Reading mutations in a minibinder for an AP3-complex subunit

Target, the AP3-complex subunit beta-A-like protein from Pentapetalae, possibly a single domain of it: MAGIRLHVIAPLVLVAAGKCARDPSVYVRKCADSVLPKLHDLRLEENTVGIEEIIGILLNDSSPCVVGAAAAAFSSVCPNNLSLVGRNYKRLREVLPDVEEWGKIVLIGILLRYVVARHGLVKESIMFSLHGTWNHRSEKDCSDTNSALDDNGNNRSL

Starting binder, 64 residues: GKLEELEEDREEFRFSIAIARRQIRENAGSPVQVRSLRHSLRQTQRELAEVEADMAAVRAALAN

Backbone model:
């Protein structure tokens, strides 16, 4: 197949991957995990958001087998999009013991990167609060903290 | 408030560090497989020390 047809086929494969990611079969959902890095390697900018959305779905899967494969896909495709990790964090911690050896190593690395990044946001908020409430003034309430620039509900932009 | 957030971060750091150390120990025969994890672990340990320093600073401010 000529390379000039990749941008025609890739959107169809992306739609199929999204359907597979929601399939009741664990095997089919794991197949979706393995397809996403291959789609990413085509470097088609228009597919990036869709690929990352499907990785987010698969990171939230109930099966440790699917989550382990999703962690590998995440590392290959969008390792810096830590918001996908943040919104799934507690679930990822809960499934971690049941993830297969390599997937477990990958996932632990992702979780370490996430806790460091999350603390960076907390540290910035604390430096701002301490600077604004330094010993010269009455203690302010936490309302300034609740308006922290990057905490806007679901998934922090890390 | 801020102290509670730092305490949550500290517990998450400790949890993640403990799991990473266990995984590295279990893969002692395959050091290449955990090389990247070991590097991340060292950075995370350094950041934990900063979390504890930040907690001390907040506690000092609250004792006022």
């Amino acid at each position: 197949m000529a390379g000039i047809r990749l941008h025609v086929i890739a959107p169809l494969v992306l739609v199929a991957a999204g359907k597979c990611a929601r399939d009741p079969s664990v095997y089919v959902r794991k197949c979706a995990d393995s397809v996403l890095p291959k789609l990413h390697d085509l470097r088609l900018e228009e597919n990036t958001v869709g690929i990352e959305e499907i990785i987010g779905i698969l990171l939230n899967d109930s099966s440790p087998c699917v989550v382990g494969a999703a962690a590998a896909a995440f590392s290959s495709v969008c390792p810096n999009n830590l918001s996908l990790v943040g919104r799934n964090y507690k679930r990822l911690r809960e499934v971690l013991p049941d993830v297969e050896e390599w997937g477990k190593i990958v996932l632990i690395g992702i979780l370490l990167r996430y806790v460091v990044a999350r603390h960076g946001l907390v540290k910035e908020s604390i430096m701002f609060s301490l600077h604004g409430t330094w010993n010269h003034r009455s203690e302010k309430d936490c309302s300034d903290t609740n308006s922290a620039l990057d905490d806007n509900g679901n998934n922090r932009s890390l | 408030g801020k102290l509670e957030e730092l305490e949550e971060d500290r517990e998450e750091f400790r949890f993640s560090i403990a799991i990473a150390r266990r995984q590295i120990r279990e893969n002692a025969g395959s050091p290449v497989q955990v090389r990247s994890l070991r590097h991340s672990l060292r950075q995370t340990q350094r950041e934990l020390a900063e979390v504890e320093a930040d907690m001390a600073a907040v506690r000092a401010a609250l004792a006022n």

The site lies on helices of the target. It combines nonpolar side chains (L96, I105, I108, L112, V115, V116, V122, I126) with polar and charged ones (Y89, R93, E101, R118, H119, K123), and the binder lays two helices against it. Residues numbered 80 or higher here belong to the target, and lower numbers to the binder. All structures and binding effects are computed, and none is measured. Each design is compared with its parent, the best design so far.

How does F13L with Q23D, both in helix 1, look for binding?

Result: Very poor; predicted binding deteriorates sharply. In the parent, F13 rests on the target's V115, V116 and H119, while Q23 hydrogen-bonds to E101 and lies against K104, I105 and I108. The variant adopts a different pose, with L13 on R87 and D23 grazing N80 and L82. Losing the ring or placing an acid near E101 could each be responsible.

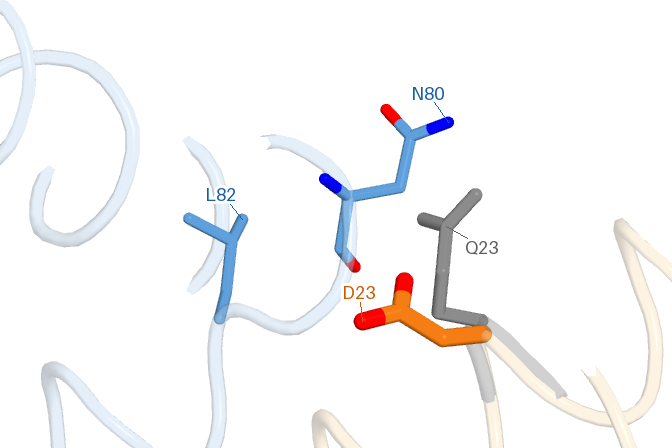
Q23D near target N80 and L82, with the old binder laid onto the new pose; in close-ups the old side chain is gray, the new one orange and target residues blue. Each close-up shows one of several predicted models, with close polar atoms joined by dashes; the text goes by what most predictions agree on, which may be fewer bonds.

Is binding enhanced by E5D with L6D in helix 1?

Result: No, it is predicted to be greatly diminished, and the complex cannot be modelled with confidence. E5 only brushes V122, but L6 covers V122 and I126. A charge on that nonpolar patch is a plausible cause, though the mutations are not separated.

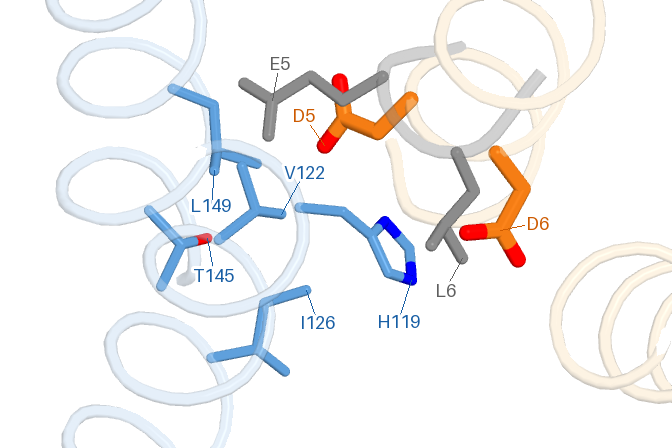
L6D and E5D, with target H119, V122 and I126.

Is I19F, in helix 1, a favourable change?

Result: No, it is predicted to be unfavourable. I19 touches I108, and the larger ring also reaches L96, P97 and K104. Elsewhere, binder D9 and F13 lose their hold on H119, while E12 and F13 gain other packing. The losses may outweigh the gains in this parent.

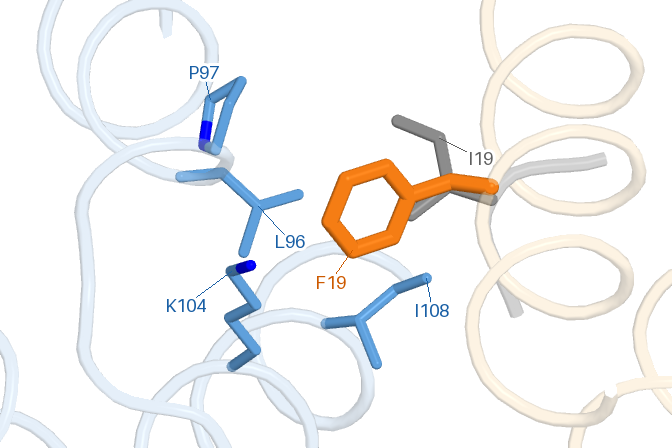
I19F, with target L96, P97, K104 and I108.

Does E12F with Q23M, in helix 1, help or hurt?

Result: It hurts predicted binding. E12 has a hydrogen bond to Y89 and a salt bridge to R93, whereas F12 simply lies against R93, L111, L112 and V115. M23 touches E101, W102 and I105 but lacks glutamine's hydrogen bond. The pose shifts, and binder D9 and F13 leave H119. Extra nonpolar contact apparently fails to repay the lost polar bonds.

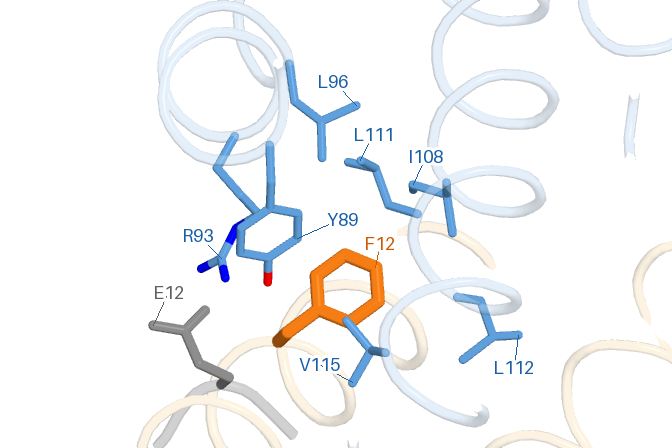
E12F, with target Y89, R93, L111, L112 and V115.

Is the variant with A20V and Q23W in helix 1 worse at binding than the parent?

Result: Yes, the prediction is far worse, with no reliable placement on the target. A20 sits against L112, and Q23 bonds to E101. Both replacements are bulkier, so crowding at either position is possible.

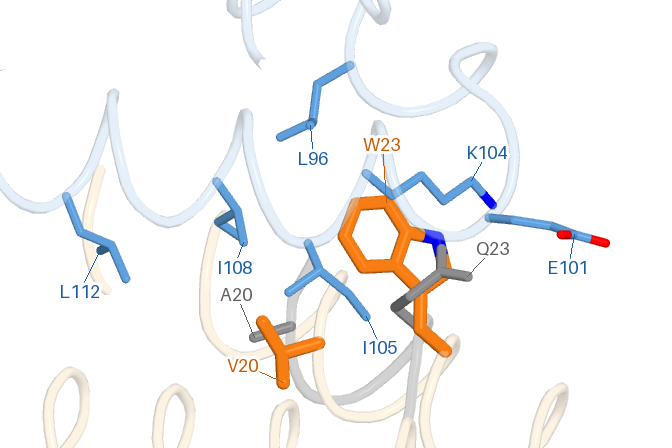
Q23W and A20V, with target E101, I105, I108 and L112.

How does K2L, at the start of helix 1, look for binding?

Result: Promising; predicted binding improves. K2 hydrogen-bonds to S125 and leans on S125 and I126. Leucine gives up the bond but keeps I126, which binder D54 now touches too. A nonpolar side chain probably suits this isoleucine better than a charged one. K2L is carried forward.

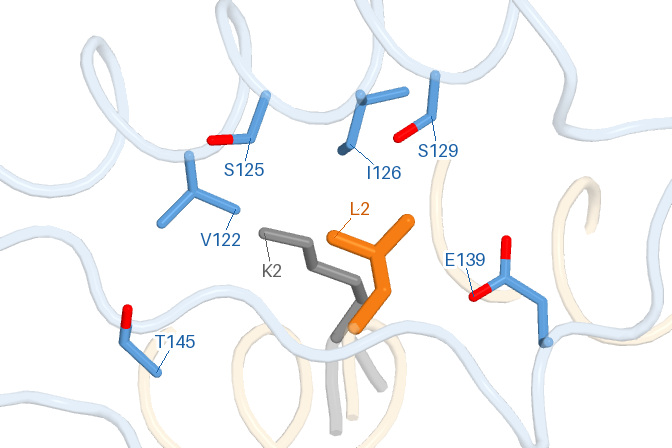
K2L, with target V122, S125, I126 and S129.

Is binding enhanced by I19R in helix 1 with V58E in helix 2?

Result: No, the model has it strongly diminished. In this parent, I19 lies on L96 and I108. R19 instead forms a salt bridge with E101 and reaches I105 and L130, hydrogen-bonding to the L130 backbone, in a different pose. Position 58 has no lasting contact before or after. The original nonpolar pocket is probably a poor home for arginine, although V58E may contribute.

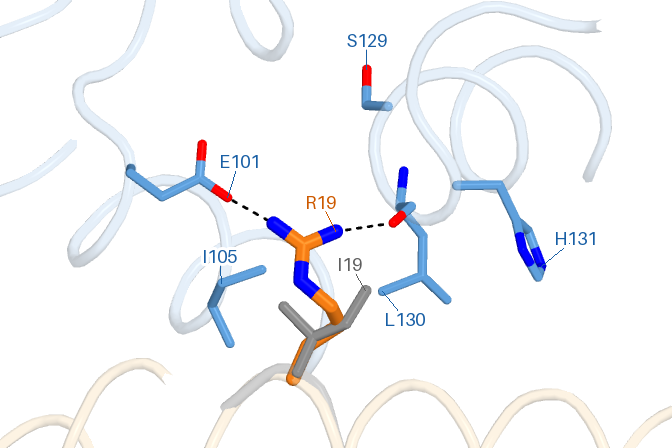
I19R with target E101, I105 and L130, the old binder laid onto the new pose.

Is E8I with A20K, in helix 1, a favourable change?

Result: No, it is computed to be highly unfavourable, and the pose is uncertain. E8 hardly meets R118, while A20 faces L112. A long, charged lysine seems ill suited to that leucine, but E8I cannot be cleared of blame.

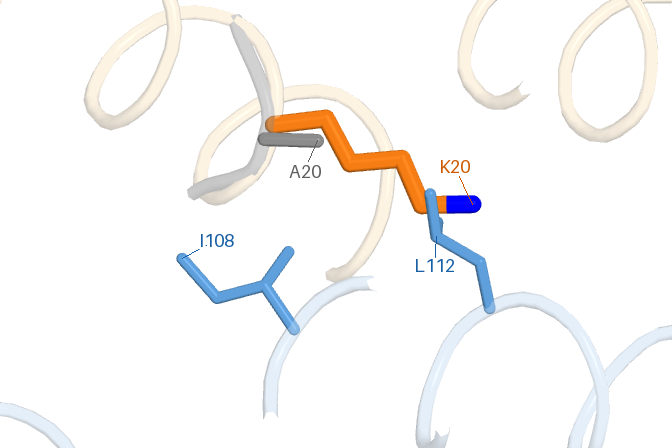
A20K with target I108 and L112, the variant laid onto the earlier design's pose.

Does I19F in helix 1 help or hurt on the parent carrying L2?

Result: It helps predicted binding. The ring keeps isoleucine's contacts with L96 and I108 and adds P97 and K104. Binder F15 gains L96 and E12 packs against R93, while D9 loses its hydrogen bond to H119 and Q23 leaves I105 and I108. The ring touches the same residues as when it hurt, so its own contacts do not explain the reversal. A mutation's value can depend on its parent. I19F is carried forward.

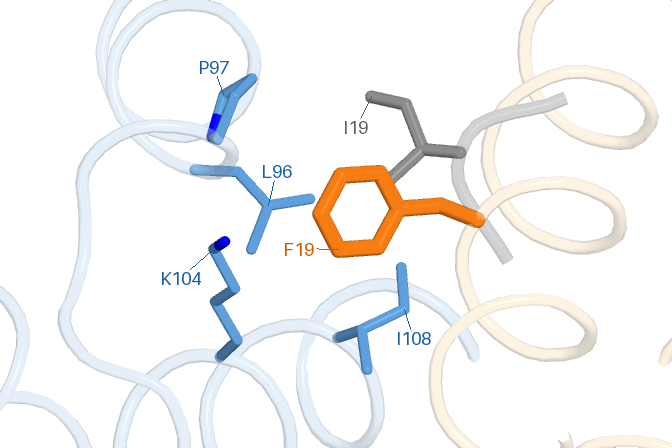
I19F, with target L96, P97, K104 and I108.

Is the S40H variant, changed in helix 2, worse at binding than the parent?

Result: Yes, it is predicted to be much worse, and no trustworthy pose emerges. The small serine fits against L112, where a histidine ring probably lacks room.

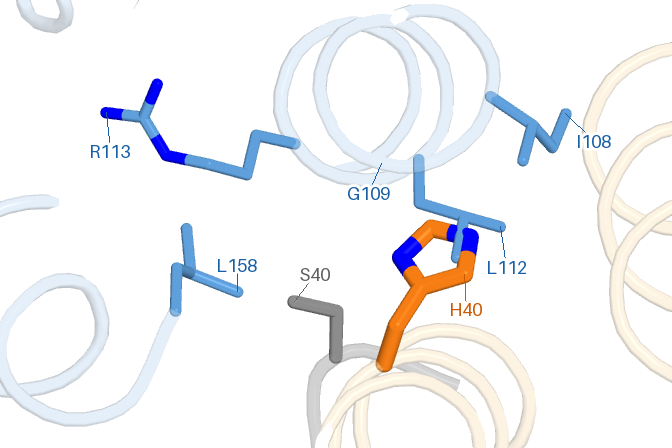
S40H with target I108, G109 and L112, the variant laid onto the earlier design's pose.

How does F15L with F19I, in helix 1, look for binding?

Result: Very poor; predicted binding falls steeply and the binder has no dependable position. F15 covers R93 and L96, and F19 covers L96, P97, K104 and I108. Removing both rings likely leaves the surface around L96 poorly filled.

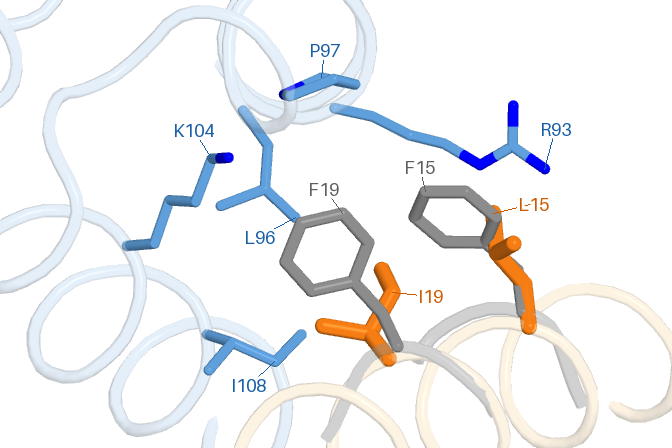
F19I and F15L with target R93, L96 and I108, the variant laid onto the earlier design's pose.

Is binding enhanced by V32A with T44A in helix 2?

Result: Yes, it is predicted to be enhanced. V32 has no stable contact, and A32 only skims W102. T44 touches L112 and V116, while A44 keeps just L112. Binder D9 gains packing on V115 and H119, and E12 on V115, although L37 leaves I108 and S40 leaves L112. Smaller side chains may let helix 1 settle more closely, but neither mutation can be credited alone. Both are carried forward.

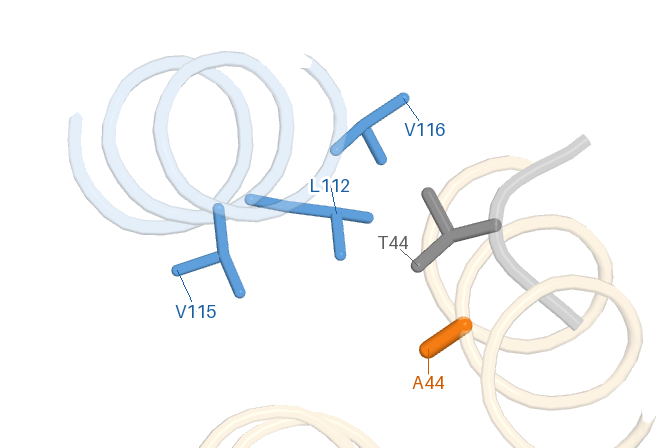
T44A, with target L112, V115 and V116.

Is D9A in helix 1 with E47P in helix 2 a favourable change?

Result: No, the prediction is very unfavourable. D9 nestles against V115 and H119 and forms a salt bridge with R118, whereas A9 scarcely reaches V115. P47 keeps the contact with V116 but loses glutamate's hydrogen bond to H119, and proline tends to disrupt helices. Binder F13 also leaves H119. Either mutation could account for the drop.

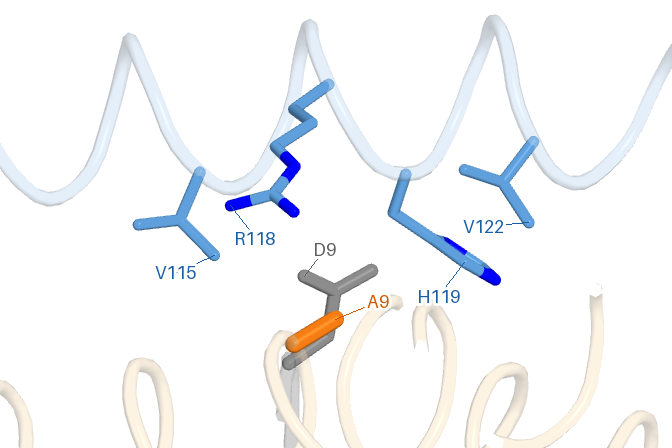
D9A, with target V115, R118 and H119.

Does E8Y in helix 1 help or hurt?

Result: It hurts in the model. Tyrosine lies against R118, which glutamate only grazes. However, binder D9 loses V115, F13 loses L112 and Q33 loses W102, while S16, L37 and S40 gain contacts. Removing a negative charge near the arginine may cost more than the ring adds.

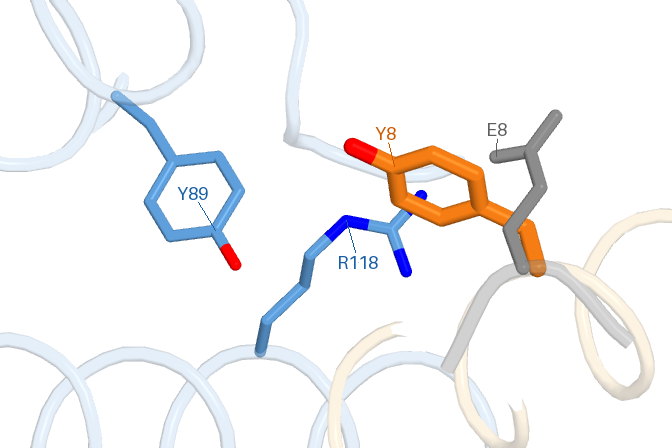
E8Y, with target Y89 and R118.

Is the D9E variant, changed in helix 1, worse at binding than the parent?

Result: Yes, it is expected to be far worse. E9 retains the salt bridge to R118 but loses aspartate's packing on V115 and H119, and binder E5 leaves V122. The charge is unchanged, so side-chain length appears to matter here.

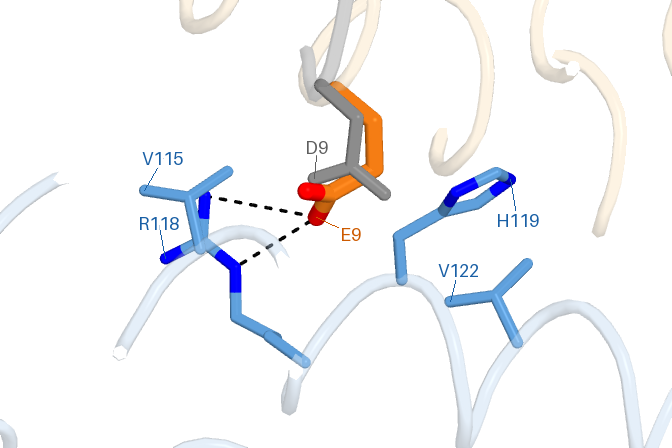
D9E, with target V115, R118, H119 and V122.

How does F15V in helix 1 look for binding?

Result: Very poor; computed binding deteriorates markedly. F15 spans R93 and L96, while valine makes only glancing contact with R93. Other contacts rearrange, including the loss of binder F13 from L112. Valine is probably too short, and it is also less suited to a helix. This single mutation supports a role for the ring itself.

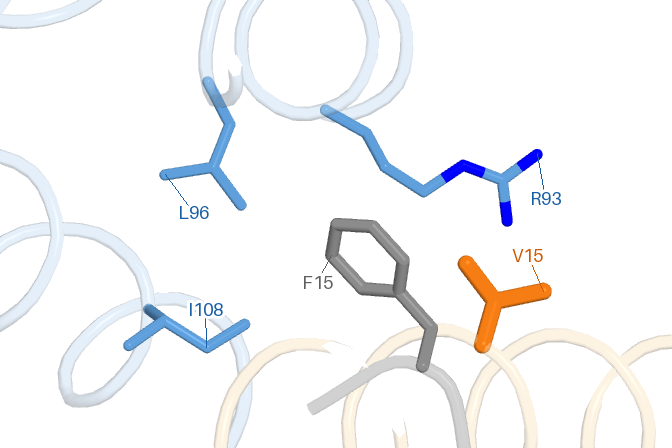
F15V, with target R93, L96 and I108.

Is binding enhanced by L2K in helix 1?

Result: No, it is predicted to be greatly diminished. L2 now rests on S125 and I126. Lysine keeps only I126, without regaining the starting binder's hydrogen bond, and the pose shifts. Together with K2L, this suggests a preference for a nonpolar side chain here.

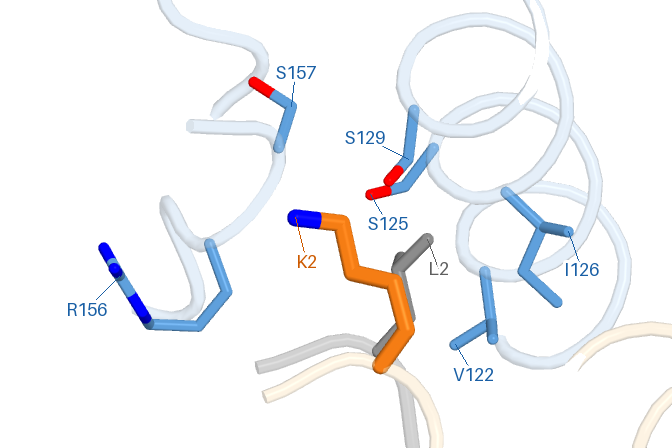
L2K, with target V122, S125 and I126.

The best design carries K2L, I19F, V32A and T44A. It is predicted to bind far better than the starting binder, and its interface is modelled with confidence.

Final binder: GLLEELEEDREEFRFSIAFARRQIRENAGSPAQVRSLRHSLRQAQRELAEVEADMAAVRAALAN

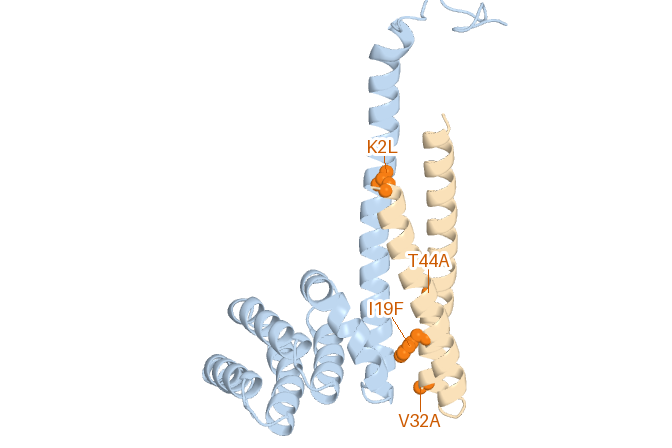
The whole final complex, with the target pale blue, the binder pale orange and side chains that differ from the start as orange spheres.

The predictions favor a binder whose first helix carries nonpolar side chains at both ends of the site. Leucines at 2 and 6 cover the target's I126, and phenylalanines at 15 and 19 cover the surface around L96, though F19 helps only in the parent that already has L2. Between them, F13 rests on L112, V115, V116 and H119. Acids meet the target's arginines: a short aspartate at 9 for R118 and a glutamate at 12 for R93 and Y89. Helix 2 adds E47 and D54 at H119, and E50 at K123.

Facing L112, the predictions favor small residues at 20, 40 and 44, with the evidence at 20 and 44 coming only from paired mutations. They weigh against bulk there, charges on the nonpolar patches, shrinking F15, and lengthening D9 or trading away the acids for more packing.